Engineer: The target is an ESAT-6-like protein from Paenibacillus: MTGRILISPEQVDQVANQFKLSGEQSQQIVATLTQAIQGMEGQWEGMTKQRFFQQFQEASKEMQLFIQTLNSINQELTAISTKFRTVDQNR

The starting design is a 74-residue minibinder: SNKDLKKVLRDIEKLMKYLKKFKSILEDSLSDARKDKNAEGDADILEDIIDGPKKDMLELLQEIYDEIEDIVNQ

In silico complex, binder last:
């Protein structure tokens, strides 16, 4: 069974759903990080605060790219699943 | 088709790259926060984000990648 994970439309849909759920989880991670940075307001001084803000900007960019890529994969897998179902129905 | 699955493999590679970079940036931020006693609470929050869910998302992505790669390389 391990060699058939992405042959059937149902298995492809299960993988697509995993990427959708990962996107939702990733958005919560960004929200938690944003809340953490807002909670730090006034506590940090000087170069440490500036470096952390720059690191947060960089981390947010990477997470945005990650989320965009998750959405693309979900769309690609859904299209693949639809193609498999169409072929199976016309047999 | 295998062409469609190969595109998915490349996109999963991008996911792992972005996530590894994201975690690396947070680990650097955690290291900086641990050096500043005024940031101990913030370091705890960062550590919780880094040490996140029971199954590491990178581990899950690698498992899915390996399964798709096996299908493509039949």

Where does it sit?

Analyst: Its two helices lie along a mostly hydrophobic strip on the target's helices, running from I5 through F19, F66 and L33 to M40 and F52. Charged target residues, including R51, E76 and K83, line the edge. All structures and outcomes here are computed, and none has been checked by experiment.

Engineer: Binder D4 touches target I80 and forms a salt bridge with K83. What does D4N do?

Analyst: It scores below the starting design, which remains our template, the best design so far. Asparagine still meets I80 but loses the salt bridge, so the charge probably helps.

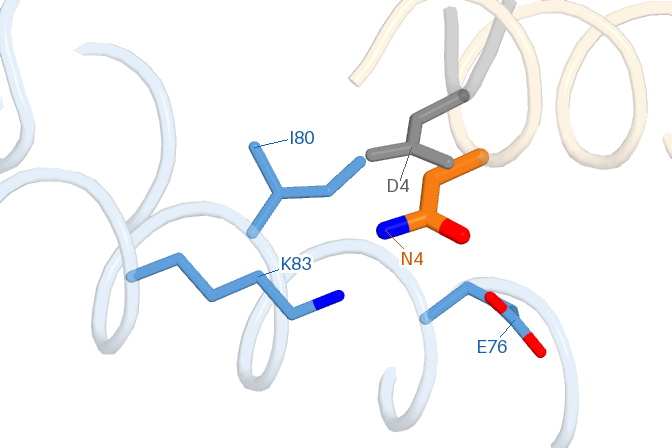
Binder edit D4N near target E76, I80 and K83, with the old side chain gray, the new one orange and target residues blue. These views use one predicted model apiece and draw its polar contacts as dashes; the description keeps to bonds found in a majority of the models.

Engineer: And Q74S, at the binder's tail, which has no stable target contact?

Analyst: The variant is about level with the template and is not kept. Serine finds no lasting partner either.

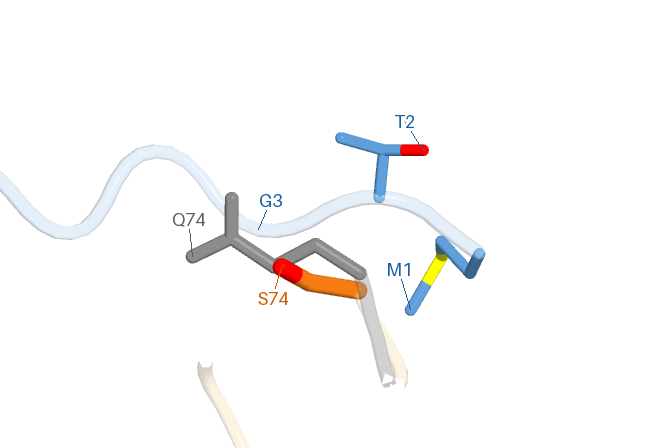
Q74S with target M1, T2 and G3.

Engineer: Binder I71 rests against target I5 and L6. How does I71S fare?

Analyst: It scores above the template and replaces it. Serine only grazes those residues, while binder L26, I45 and L46 gain contacts with target A59, M40 and I37, respectively. The binder may settle differently, but the local contacts don't explain the gain.

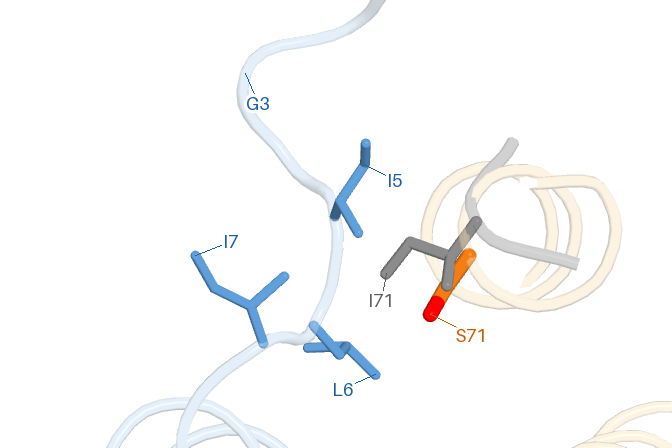
I71S with target G3, I5, L6 and I7.

Engineer: In the binder's loop, A39 touches target W44. What about A39L?

Analyst: That scores below the template and is dropped. Leucine makes no stable contact, binder A33 loses its contact with W44, and binder D42 loses its hydrogen bond to it. Leucine seems to disturb this arrangement of the loop.

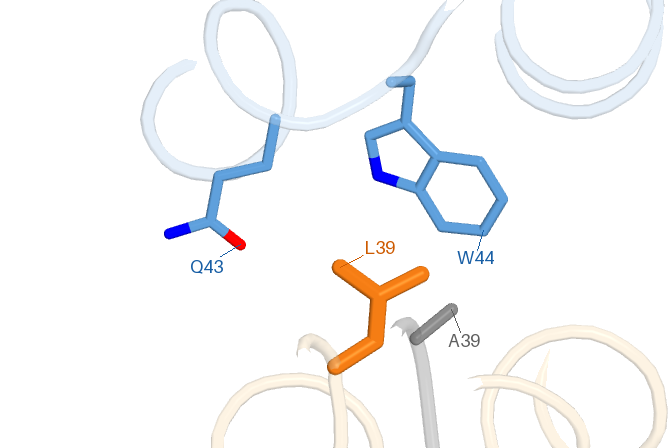
A39L with target Q43 and W44.

Engineer: What of E63D, at a second-helix position with no regular target partner?

Analyst: Essentially a tie, so the template stays. The shorter acid doesn't engage the target either.

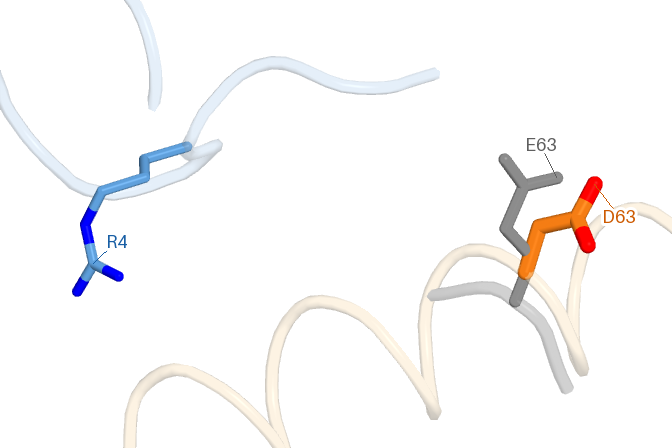
E63D with target R4.

Engineer: Binder L15 sits among target F19, F66, T69, L70 and I73. What happens with L15A?

Analyst: The variant scores above the template and takes its place. Alanine reaches only F66 and T69, but binder I12 now meets target I73, and binder L46 meets target L33. A smaller side chain may let the helices fit together better.

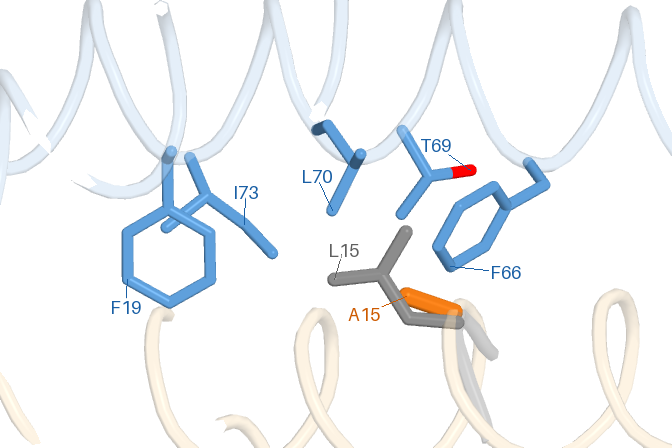
L15A with target F19, F66, T69, L70 and I73.

Engineer: And I25K, where the isoleucine lies against target Q55 and A59?

Analyst: There is no real change, and it isn't kept. Lysine touches A59 and forms a salt bridge with target E62, which perhaps just offsets the lost contact with Q55.

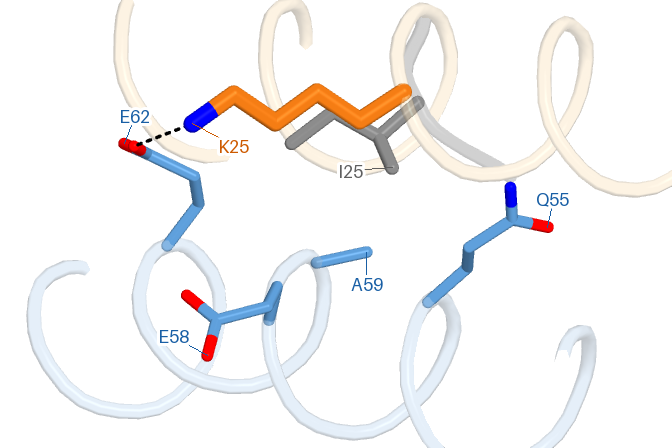
I25K with target Q55, E58, A59 and E62.

Engineer: Take D4P+I12D+L61R. Binder D4 meets target I80 and K83, binder I12 meets F19 and I73, and binder L61 meets F19 and F66.

Analyst: Together they score below the template and are discarded. The binder shifts: proline keeps I80 without the salt bridge, aspartate hardly reaches F19 and I73, and arginine has no stable partner. Charges facing a hydrophobic surface are probably costly, and proline can strain a helix, but no single edit can be blamed.

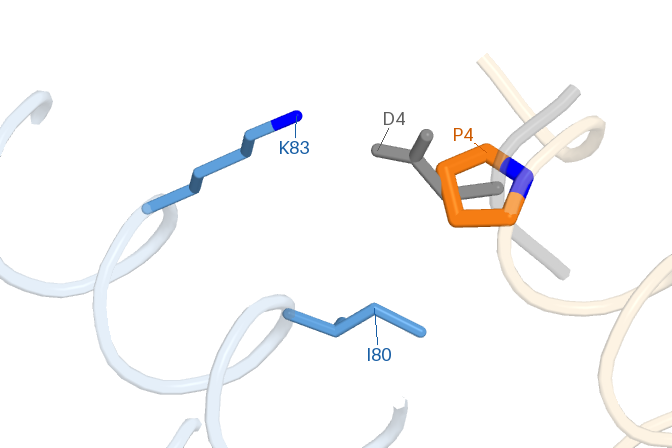
D4P with target I80 and K83.

Engineer: What about D42Y+K54V+S71I? Binder D42 touches target M40 and hydrogen-bonds to W44, binder K54 has no stable contact, and binder S71 skims target G3 and L6.

Analyst: This combination scores above the template, and all three edits carry forward. Tyrosine leaves W44 to lie against target A36, I37, M40 and F52. Valine brushes target I29, and the restored isoleucine meets target I5 and I7. An aromatic ring plausibly suits the nonpolar patch around M40 better than an acid, though its contribution isn't isolated.

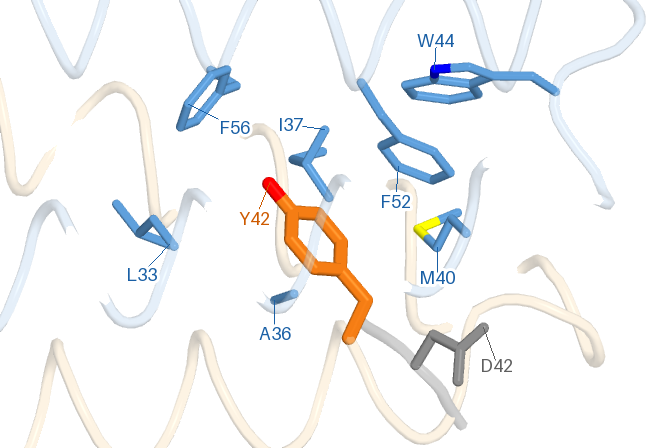
D42Y with target A36, I37, M40, W44, F52 and their neighbours.

Engineer: How about D4S+L60I+I71K? Binder D4 still meets target I80 and K83, binder L60 grazes Q18 and S22, and binder I71 touches I5 and I7.

Analyst: It comes out about even, so the template stands. Serine keeps only I80, isoleucine skims Q18, and lysine brushes target L6 and I7. The K83 salt bridge may matter less in this template, or the other edits may compensate.

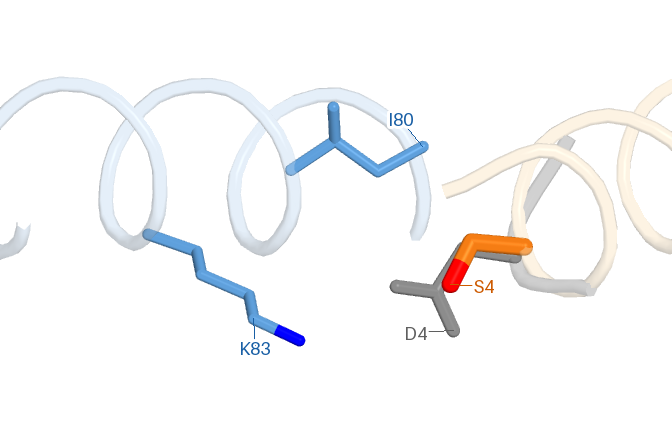
D4S with target I80 and K83.

Engineer: Consider A15W+A39Q+P53L. Binder A15 touches target F66 and T69, binder A39 now touches F52, and binder P53 touches Q25 and I29.

Analyst: The variant scores far below the template and is dropped. It has no reliable predicted placement, so its contacts can't be read. Tryptophan may overcrowd a spot where alanine already does better than leucine, but the other edits could contribute.

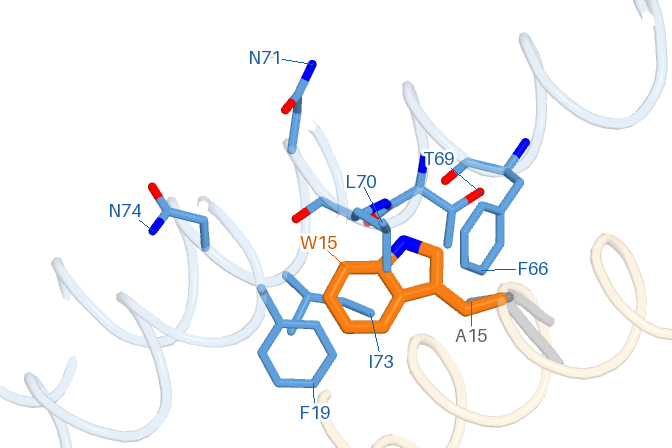
A15W laid onto the template's pose, with target F19, F66, T69, L70, I73 and their neighbours.

Engineer: And D4E+P53D+I71A? The old residues meet target I80 and K83, Q25 and I29, and I5 and I7, respectively.

Analyst: Roughly a draw, with nothing carried forward. Glutamate preserves the salt bridge, aspartate adds a hydrogen bond to Q25, and alanine loses hold of the target. This again suggests that binder position 71 bears little load.

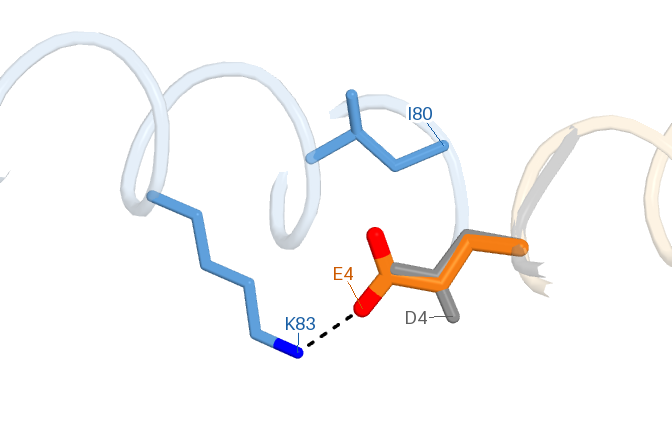
D4E with target I80 and K83.

Engineer: Binder Y18 leans on target L65 and F66. What does Y18L do?

Analyst: It about matches the template, which stays. Leucine covers the same residues, so the ring appears dispensable.

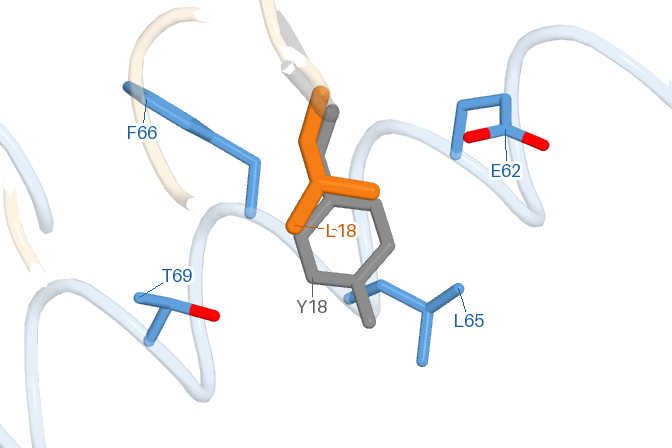
Y18L with target E62, L65, F66 and T69.

Engineer: What about A39M+Y42W+I71W? Binder A39 touches target F52, binder Y42 covers A36, I37, M40 and F52, and binder I71 meets I5 and I7.

Analyst: The result is much the same, and the template holds. Methionine adds target M40 and W44, tryptophan 42 adds target L33 and F56, and tryptophan 71 reaches target I7, Q11, V12 and V15. Binder I45 and I64 lose target A36 and V15, respectively, so the bulk may partly displace existing contacts.

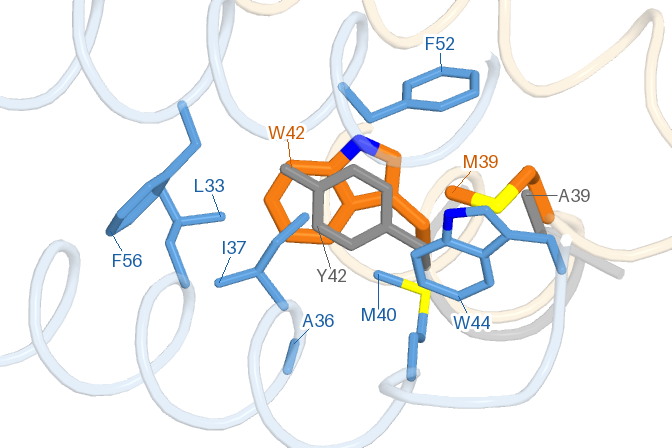
A39M+Y42W with target L33, A36, I37, M40, W44, F52 and F56.

Engineer: Binder I49 contacts target I29 and L33. How does I49M compare?

Analyst: It scores about level and isn't adopted. Methionine also reaches target T32, but isoleucine apparently fills the space well enough.

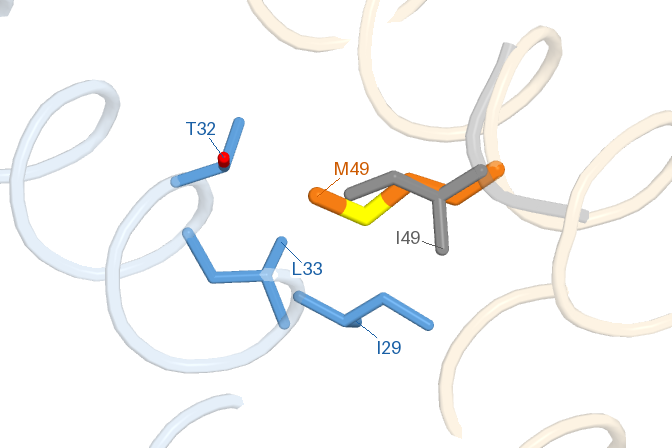
I49M with target I29, T32 and L33.

Engineer: And I64Y, where the isoleucine touches target V15, Q18 and F19?

Analyst: Little changes, so isoleucine stays. Tyrosine meets the same residues, and its hydroxyl seems to add nothing.

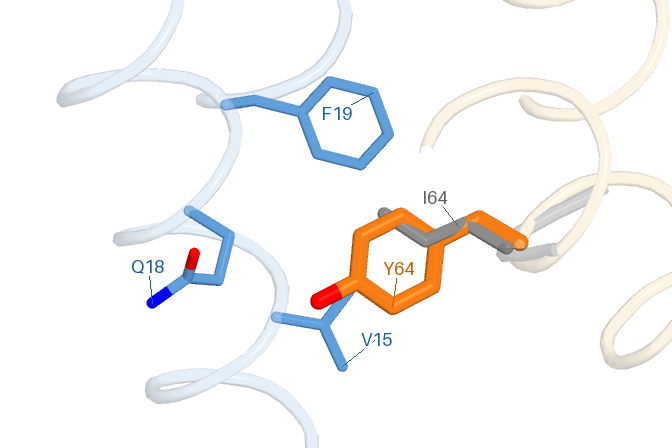
I64Y with target V15, Q18 and F19.

Engineer: Binder D28 just brushes target Q55. What comes of D28L?

Analyst: A near tie, leaving the template as it is. Leucine rests against Q55 while binder S29 stops doing so, which looks like an even trade.

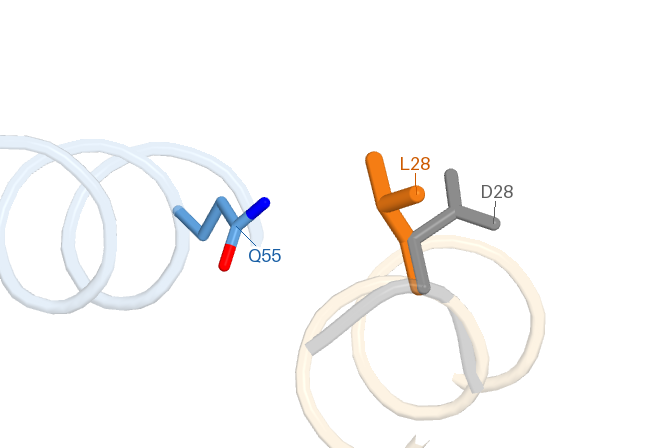
D28L with target Q55.

Engineer: Back at binder I64, beside target V15, Q18 and F19, what about I64F?

Analyst: It scores neither clearly above nor below the template and isn't kept. Phenylalanine has the same partners, suggesting that a ring offers no advantage here.

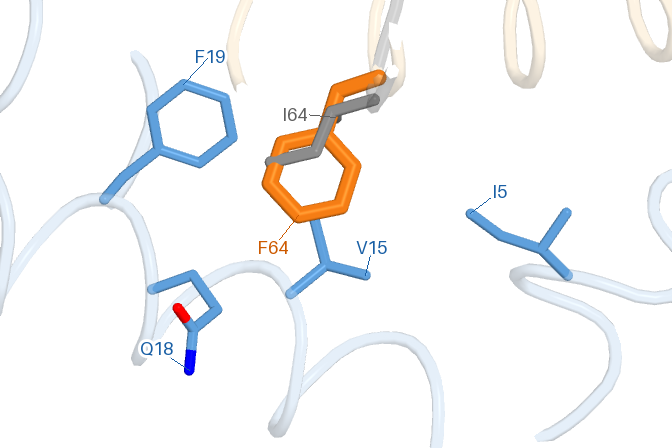
I64F with target I5, V15, Q18 and F19.

Engineer: Which design is best overall?

Analyst: The one carrying L15A+D42Y+K54V, with binder position 71 back at isoleucine. It scores far above the start, and its interface is confidently predicted: SNKDLKKVLRDIEKAMKYLKKFKSILEDSLSDARKDKNAEGYADILEDIIDGPVKDMLELLQEIYDEIEDIVNQ

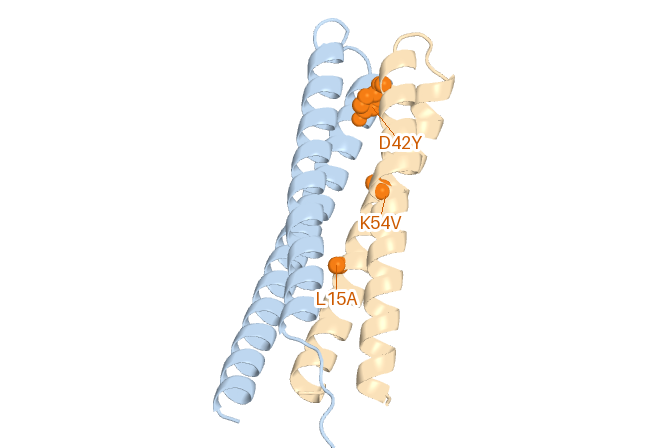
The final complex, with the target pale blue, the binder pale orange and the side chains changed by L15A+D42Y+K54V as orange spheres.

Engineer: What does this target want from a binder?

Analyst: The predictions favor a well-fitted hydrophobic face. Binder I12, L19, M57 and L61 cover target F19 and F66, while binder F22 and I49 cover target I29 and L33. Binder position 15 does best with a small alanine. An aromatic residue at 42 appears to suit the patch around target M40 and F52, although that evidence comes from combined edits.

At the edge, binder D4, K7 and D32 form salt bridges with target K83, E76 and R51, and an acid at position 4 is the safer choice. Binder positions 18, 49 and 64 accept other hydrophobic side chains, and 71 tolerates wide variety.

The predictions argue against leucine at binder position 39 alongside D42 and, less certainly, against great bulk at 15 or charges at 12 and 61. They give no consistent reward for simply adding contacts with larger side chains.